Client: The target is an inositol-phosphate phosphatase from Pentapetalae, and the sequence may cover only one domain of it. The binder is a 77-residue minibinder. What surface does it sit on?
Target sequence: MHLFTGVHGKGAFLNGKPIKVSSQSELVKSLLATEVGTKRDKSTVDATTNRINSLLFKVRSLRMTGSCALNLCGIACGRIDLFYLTGYGGPWDVAGGAVIVKEARGIIYDPSGKDFDITSQRVAASNPLLKEAFVEVLQQSE
Starting binder sequence: GEEDENGGFVPFKVAGNNLIVTEIFKNKDGEVVVKATIKEVDPEEITEELIDEFLEPVKKRKKISEEELIKIIRKVL

Backbone model:
């Protein structure tokens, strides 16, 4: 059992021990987590596969496991370096993980680089060093 | 009631290979506290008994609305 906690303004913890995002600064060395969703219309599948194709040339490895919350906690504790997801079910899927990432000195943003919108069903997360490069790849694969 | 100081949002989800409950509440000092409890499970082994055991510690918390959750998160992010 893993207990992730965050207190606004006071940090993030795993089983009572302080955690922080990774210090990874190179996209090519980064571990990425994402999901592909269940929608199978052509435009959605094309967008998903184009994005994965671009990422495979740019990151160390890609994982498709876990949940939105688990992967955000993985960002917060430095187990993974990059996360993005489009199509999460609702605010309850992302809210807790987003706070924990922020308290772990990570950042939460839209995959386009815009400010995070909890109602958009779109989320990206990383340490601050990786955001610009990550967003560039995510945007180019549109 | 007197338990309202520990009230909060208790979303529960079976997501992939996980049981997840996330509590978001204000403590006695007015601080927003987030507790995400995650249990990795084999999806084929998830039973109602396992879910009930997993949720037992949080069954007494009051649920907040999705709209209130959104308001809280927007203030702290």
């Amino acid at each position: 059992m893993h207990l992730f906690t965050g207190v606004h303004g006071k940090g993030a913890f795993l089983n009572g021990k302080p955690i922080k995002v990774s210090s990874q600064s190179e996209l090519v060395k980064s571990l990425l987590a994402t999901e592909v969703g269940t929608k199978r219309d052509k435009s959605t599948v094309d967008a998903t596969t184009n994005r994965i194709n671009s990422l495979l040339f740019k990151v160390r490895s890609l994982r498709m496991t876990g949940s939105c919350a688990l992967n955000l906690c993985g960002i917060a504790c430095g187990r993974i370096d990059l996360f993005y997801l489009t199509g999460y079910g609702g605010p309850w899927d992302v809210a807790g993980g987003a706070v924990i990432v922020k308290e772990a000195r990570g950042i939460i943003y839209d995959p386009s680089g815009k400010d995070f919108d909890i109602t958009s069903q779109r989320v990206a997360a990383s340490n601050p060093l990786l955001k610009e490069a990550f967003v560039e790849v995510l945007q180019q694969s549109e | 009631g007197e338990e309202d100081e520990n009230g909060g949002f208790v979303p529960f989800k079976v997501a992939g290979n996980n049981l997840i409950v996330t509590e978001i509440f204000k403590n006695k000092d007015g601080e927003v506290v987030v507790k995400a409890t995650i249990k990795e499970v084999d999806p084929e082994e998830i039973t109602e008994e396992l879910i009930d055991e997993f949720l037992e510690p949080v069954k007494k918390r009051k649920k907040i609305s999705e709209e209130e959750l959104i308001k809280i998160i927007r203030k702290v992010l």

Consultant: Enzymes of this family remove phosphate from inositol phosphates. The site combines an exposed target strand, H2 to H8, with helix residues around L70 and from P91 to K102, and a loop from F116 to T119. It is largely greasy, with W92 prominent, but charges dot it: D93 and D117 are acidic, K10 and K102 basic.

The binder's third strand lies along the target strand, where V32, V34, A36 and I38 pair through their backbones with target H8, G6, F4 and H2. Its first strand reaches W92 and D93. Its second helix and C-terminal end cover P91, A95, V99 and I118. Binder E31, K13 and R74 form salt bridges with target K10, D93 and D117. All of this, structures and binding outcomes alike, is computed; nothing here has been measured.

Client: Start with helix 2 of the binder, where I70 touches target P91, I118 and T119. Does I70T reduce the binder's affinity for the target?

Consultant: No, predicted affinity seems to increase, so I70T joins the template. T70 keeps its contact with target I118 but gives up P91 and T119. Fewer contacts don't explain a gain; perhaps a smaller, more polar side chain simply suits this spot better.

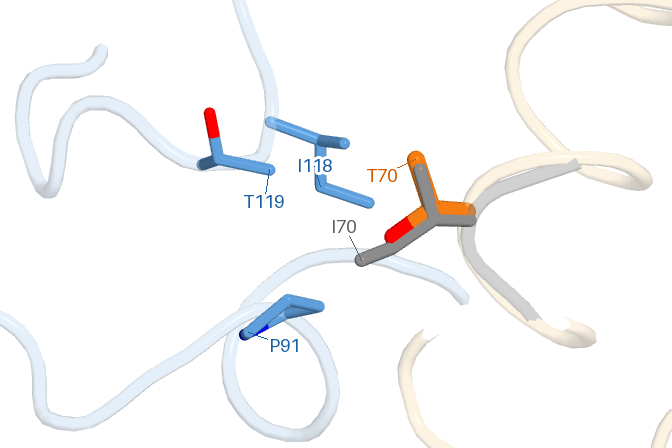
I70T beside target residues P91, I118 and T119, with the old side chain in gray, the new one in orange and the target in blue. These views use one predicted model apiece and draw its polar contacts as dashes; the discussion ignores those that don't recur across predictions.

Client: Next, A36 in the middle of strand 3, which pairs with target F4 through its backbone. How is binding affected by A36W?

Consultant: Very negatively, according to the prediction, and the template stays as it is. W36 keeps the backbone pairing with F4 and adds contacts with target A69, L72, C73, G96, G97 and I100. More contact doesn't mean a better fit: the likely problem is the sheer size of tryptophan where alanine sat.

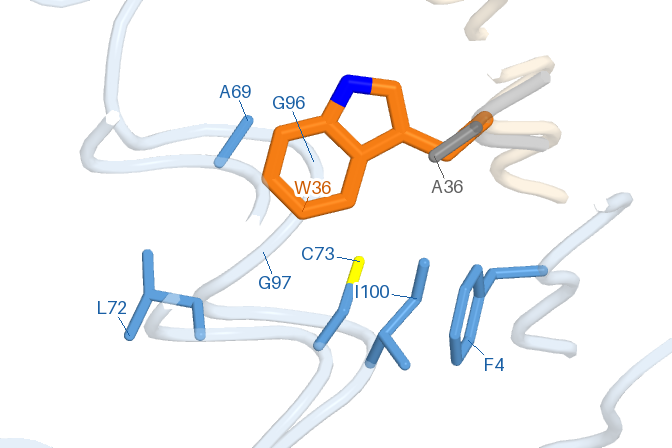
A36W beside target residues F4, A69, L72, C73, G96, G97 and I100.

Client: V76, near the end of helix 2, touches target H8 with its side chain and holds K102 through its backbone. Should V76N go into the affinity-maturation round?

Consultant: No; it is predicted to undermine binding badly, and the template is unchanged. N76 keeps the backbone hydrogen bond to K102 but loses the packing against H8. A polar amide is probably a poor substitute for a greasy side chain here, though one lost contact looks small beside so large a drop.

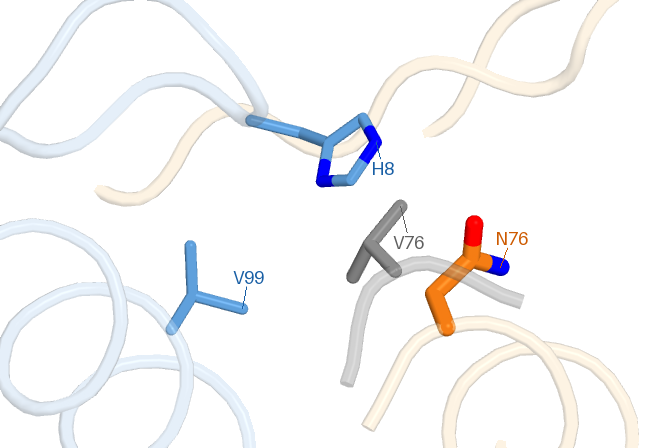
V76N beside target residues H8 and V99.

Client: I20, on strand 2, rests against target L70. Does I20F reduce affinity?

Consultant: Yes, predicted affinity seems to decrease, so the template keeps I20. The whole binder shifts in the model. F20 leaves L70 for target W92 and D93, while A15 loses S67 and E31 loses its packing on V7 and K10. N17, N18 and T22 pick up new contacts, but these evidently don't compensate. The bulkier ring probably doesn't fit where isoleucine did.

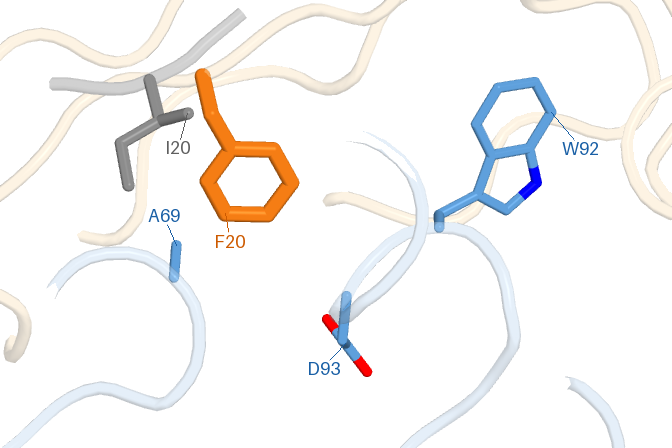
I20F beside target residues A69, W92 and D93, with the old binder laid onto the shifted pose.

Client: What about the last residue, L77, which sits among target A98, V99, K102 and F116? How does L77G affect binding?

Consultant: Negatively, by prediction, and the template keeps L77. Glycine has no side chain, so the packing on all four residues goes. The backbone hydrogen bond to K102 passes from V76 to G77, and K13 and I24 gain contacts with target G66 and G96. The lost greasy contact is the likely cost.

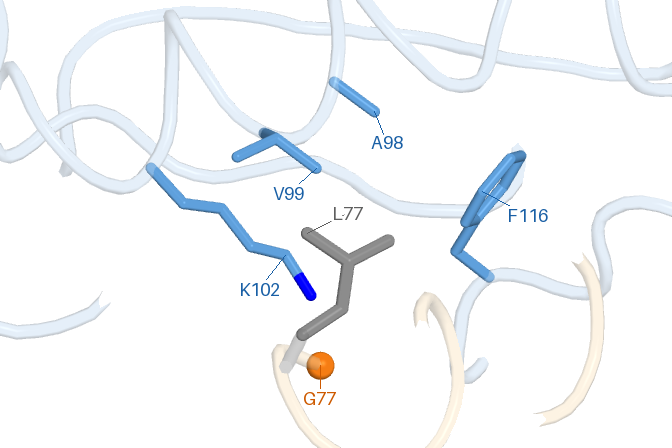
L77G beside target residues A98, V99, K102 and F116.

Client: On strand 1, V10 packs against target W92. Should V10A go into the next round?

Consultant: Optional; predicted binding seems unaffected, and the template stays put. A10 no longer holds any steady contact with the target. The valine's touch on W92 therefore seems to add little, perhaps because other binder residues also cover that ring.

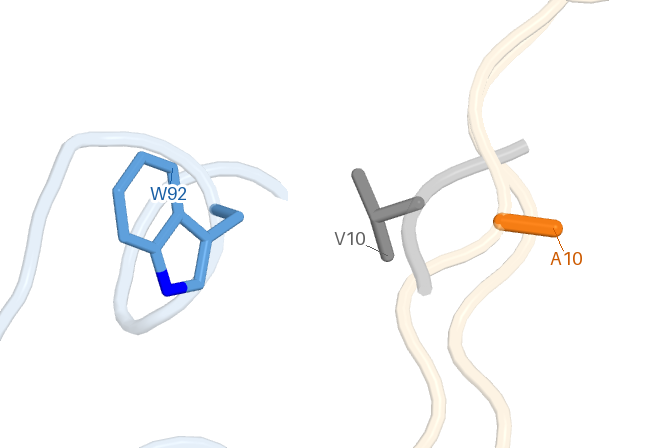
V10A beside target residue W92.

Client: Its neighbor P11 also packs on W92. Does P11Y reduce affinity?

Consultant: No, predicted affinity seems to increase, and P11Y is carried forward alongside I70T. Y11 still packs on W92 and adds a hydrogen bond to target D93. An aromatic ring with a polar hydroxyl plausibly suits a tryptophan beside an acid.

The surroundings rearrange too. K13 now bonds to the backbone of G66 instead of pairing with D93, F9 regains W92, and I24 reaches G96. In exchange, A15 leaves S67, E66 leaves P91 and L69 leaves W92. The gain can't be pinned on the new hydrogen bond alone.

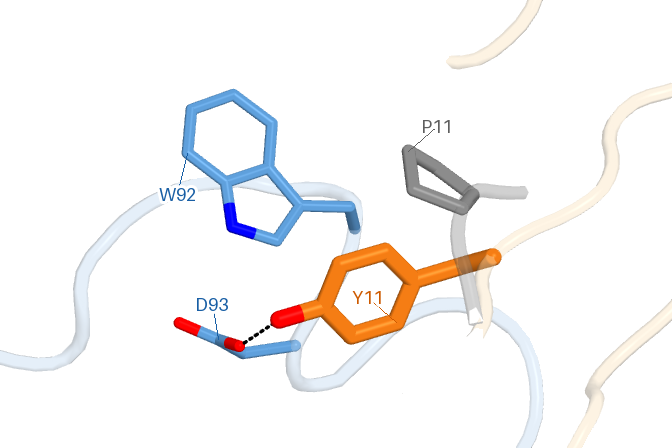
P11Y beside target residues W92 and D93.

Client: Back to position 36, with a much smaller change than tryptophan. How is binding affected by A36V?

Consultant: It isn't, really, as far as the prediction can tell, and the template keeps A36. V36 holds the backbone pairing with F4 and adds packing on target C73 and I100, while K39 picks up M1. Valine is only modestly larger than alanine, so the site seems to tolerate it without rewarding the extra contact.

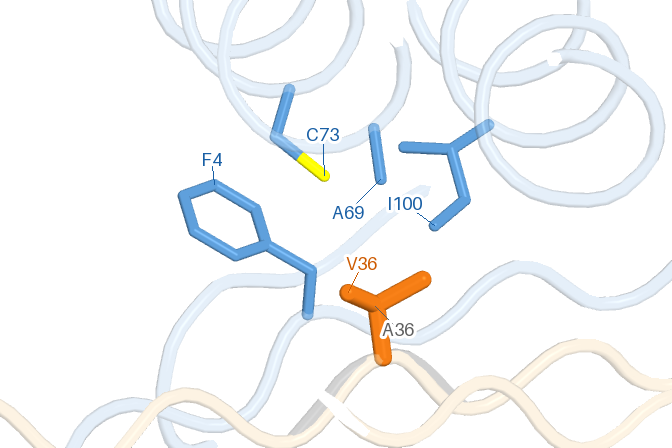
A36V beside target residues F4, A69, C73 and I100.

Client: F54 sits on helix 1 and only grazes target M1. Should F54Y go into the affinity-maturation round?

Consultant: No; it is predicted to weaken binding, and F54 stays in the template. Y54 loses even that slight touch, though K39 gains contact with M1. The interface gives little explanation. F54 may matter more to the binder's own packing, where an added hydroxyl could be unwelcome, but that is a guess.

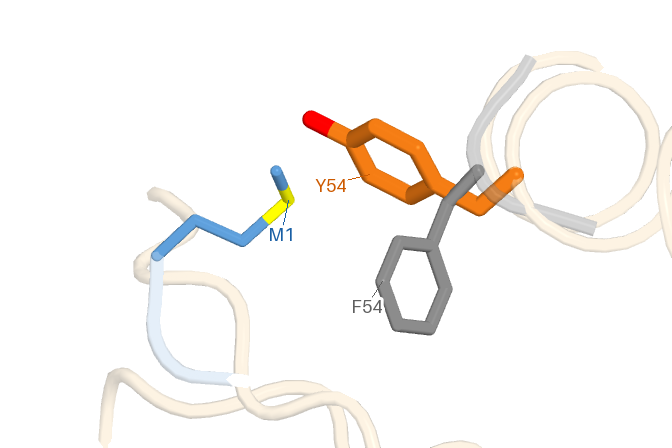
F54Y beside target residue M1.

Client: Does a purely greasy replacement do any better? Does F54L reduce affinity?

Consultant: Yes, predicted affinity seems to decrease here too, and the template doesn't change. L54 has no steady contact with the target, and nothing else at the interface moves noticeably. Leucine is greasy but not aromatic, so greasiness alone doesn't seem to replace phenylalanine. The contacts don't say why.

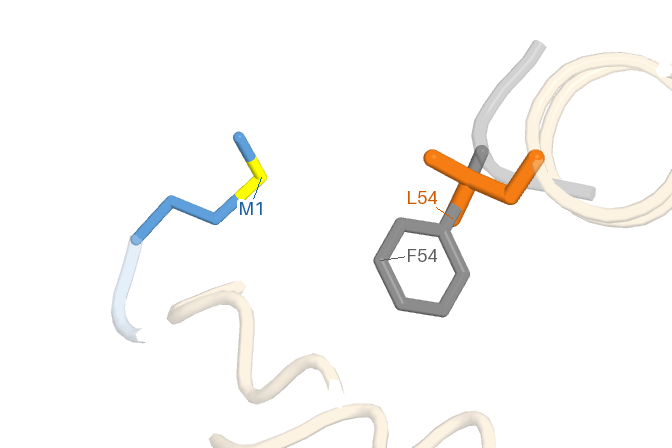
F54L beside target residue M1.

Client: V34 lies at the heart of strand 3, pairing with target G6 and packing on G96, V99 and I100. How does V34Y affect binding?

Consultant: Negatively, in the model's view, so V34 remains. Y34 keeps every one of those contacts, but L77 loses its packing on V99. The larger side chain with its polar tip is probably harder to accommodate in this greasy area than a compact valine.

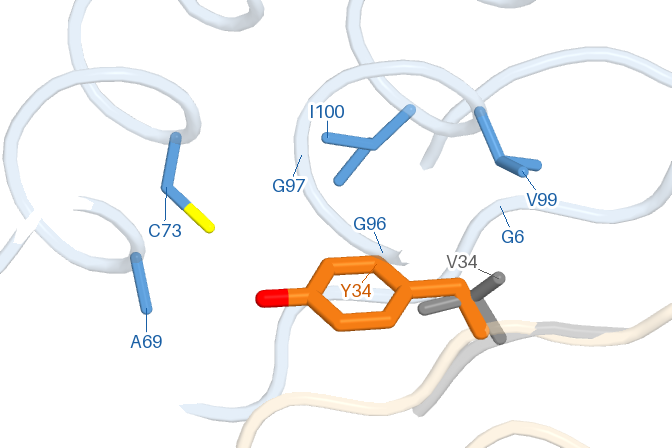
V34Y beside target residues G6, A69, C73, G96, G97, V99 and I100.

Client: Farther along the same strand, T37 packs on target M1. Should T37V be included?

Consultant: Optional; predicted binding seems unaffected, and the template keeps T37. V37 packs on M1 just as threonine does. The two side chains are similar in size, so trading a hydroxyl for a methyl seems to matter little here.

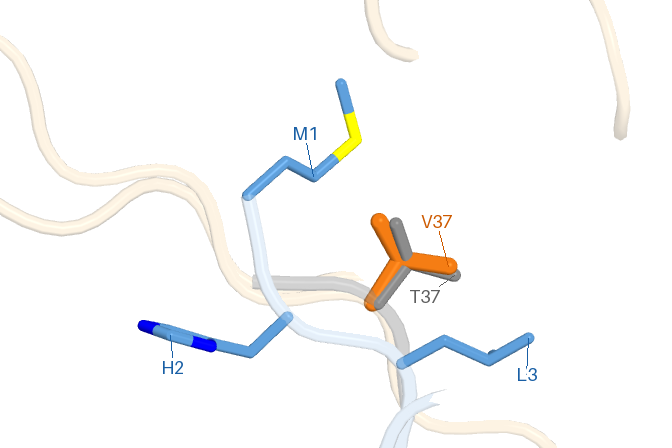
T37V beside target residues M1, H2 and L3.

Client: On strand 1, A15 now packs on target G66. Does A15H reduce affinity?

Consultant: Yes, predicted affinity seems to fall sharply, and the template keeps A15. The binder shifts, and H15 lands on W92. F9 loses W92, Y11 loses its hydrogen bond to D93, and K13 trades the backbone of G66 for packing on W92. N18 bonds to S67 and V34 pairs with H8, but that doesn't rescue the design. Histidine is probably too large for this position.

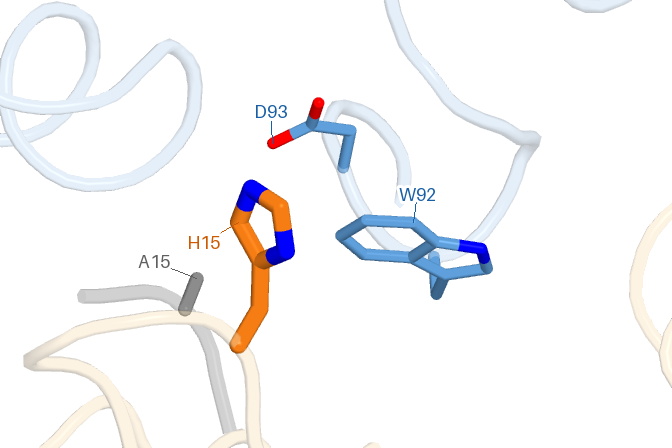
A15H beside target residues W92 and D93, with the old binder laid onto the shifted pose.

Client: K13 currently bonds to the backbone of G66. How is binding affected by K13R?

Consultant: It isn't, really, by prediction; the template keeps K13. R13 switches partner and forms a salt bridge with target D93. Both side chains are long and positively charged, and either arrangement seems to serve about equally well.

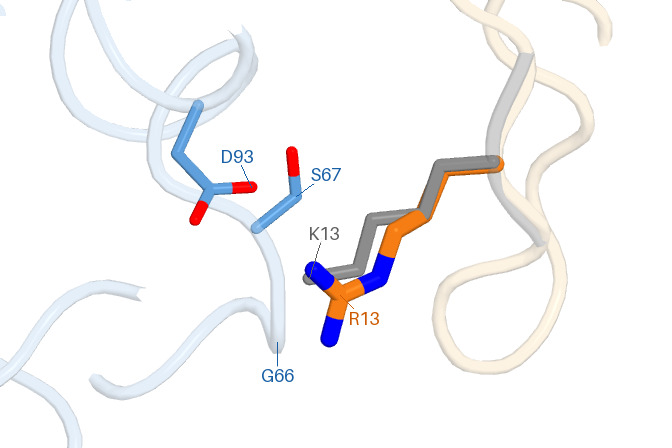
K13R beside target residues G66, S67 and D93.

Client: E66, on helix 2, now packs on W92. Should E66D go into the affinity-maturation round?

Consultant: Optional; predicted binding seems unchanged, and E66 stays. D66 still packs on W92. It carries the same charge on a slightly shorter side chain, and that small difference doesn't seem to register.

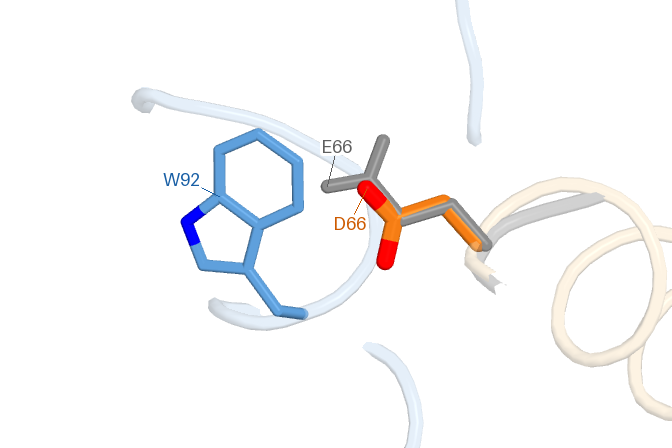
E66D beside target residue W92.

Client: I38 pairs with target H2 and packs on F4 and L70. Does I38V reduce affinity?

Consultant: No, predicted affinity seems steady, and the template keeps I38. V38 preserves the pairing and both packing contacts, while K39 gains M1. Valine is slightly smaller but just as greasy, which probably explains why so little changes.

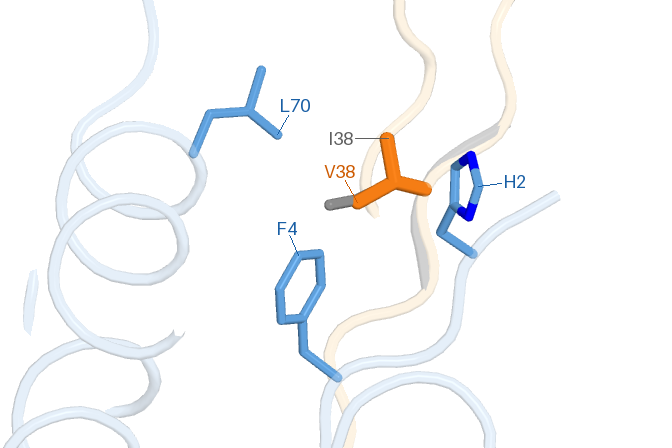
I38V beside target residues H2, F4 and L70.

Client: One more option at position 54: a branched side chain. How does F54I affect binding?

Consultant: Negatively, by prediction, so the template stands. I54 makes no steady contact with the target, as with tyrosine and leucine. All three replacements are predicted to weaken binding, yet the interface hardly changes, so the cause probably lies within the binder.

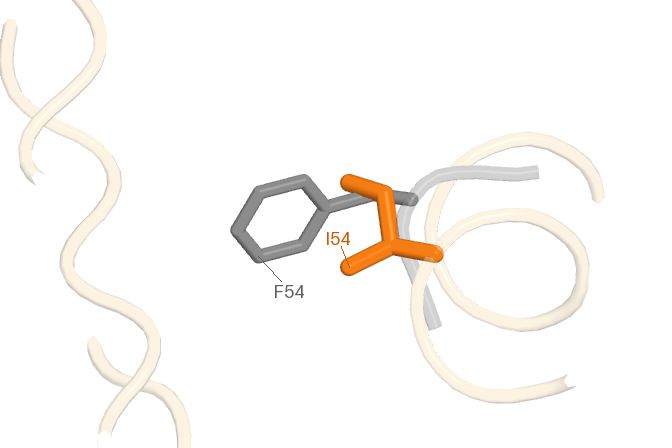
F54I with the old binder laid onto the new pose, where no target residue is close enough to be drawn.

Client: Which design comes out on top?

Consultant: The starting binder with I70T/P11Y. It is predicted to bind far better than the start, and its modelled interface is confident.
Final binder sequence: GEEDENGGFVYFKVAGNNLIVTEIFKNKDGEVVVKATIKEVDPEEITEELIDEFLEPVKKRKKISEEELTKIIRKVL

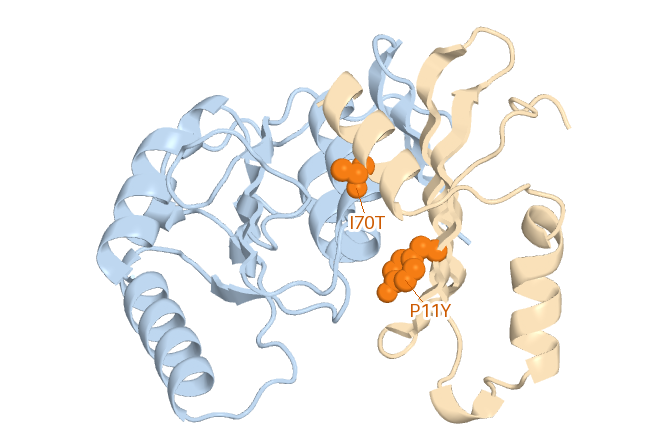
The whole final complex, with the target in pale blue, the binder in pale orange and the side chains that differ from the start as orange spheres.

Client: So what does this target want from a binder?

Consultant: The predictions favor a strand laid along target H2 to H8, with compact side chains facing the helices. At 36, alanine or valine serves and tryptophan is strongly disfavored; at 34, valine beats tyrosine; at 38, isoleucine and valine do equally well.

Around W92 and D93, they favor tyrosine at 11 over proline, though neighboring contacts shift with it. Position 13 accepts lysine or arginine, and 66 accepts glutamate or aspartate. Position 15 should stay small, since histidine is costly, and 20 favors isoleucine over phenylalanine.

At the binder's C-terminal end, greasy side chains look important: valine rather than asparagine at 76, leucine rather than glycine at 77. Position 70 is the exception, where threonine outdoes isoleucine for reasons the contacts leave open. Phenylalanine at 54 is worth keeping despite hardly meeting the target.

Positions 10 and 37 look flexible, at least for alanine and valine respectively. The salt bridges from E31 to K10 and R74 to D117 suit the charges there, but no mutation tests them. Above all, avoid judging a mutation by contact count: A36W gains many and is predicted to do far worse, while I70T loses some and is predicted to do better.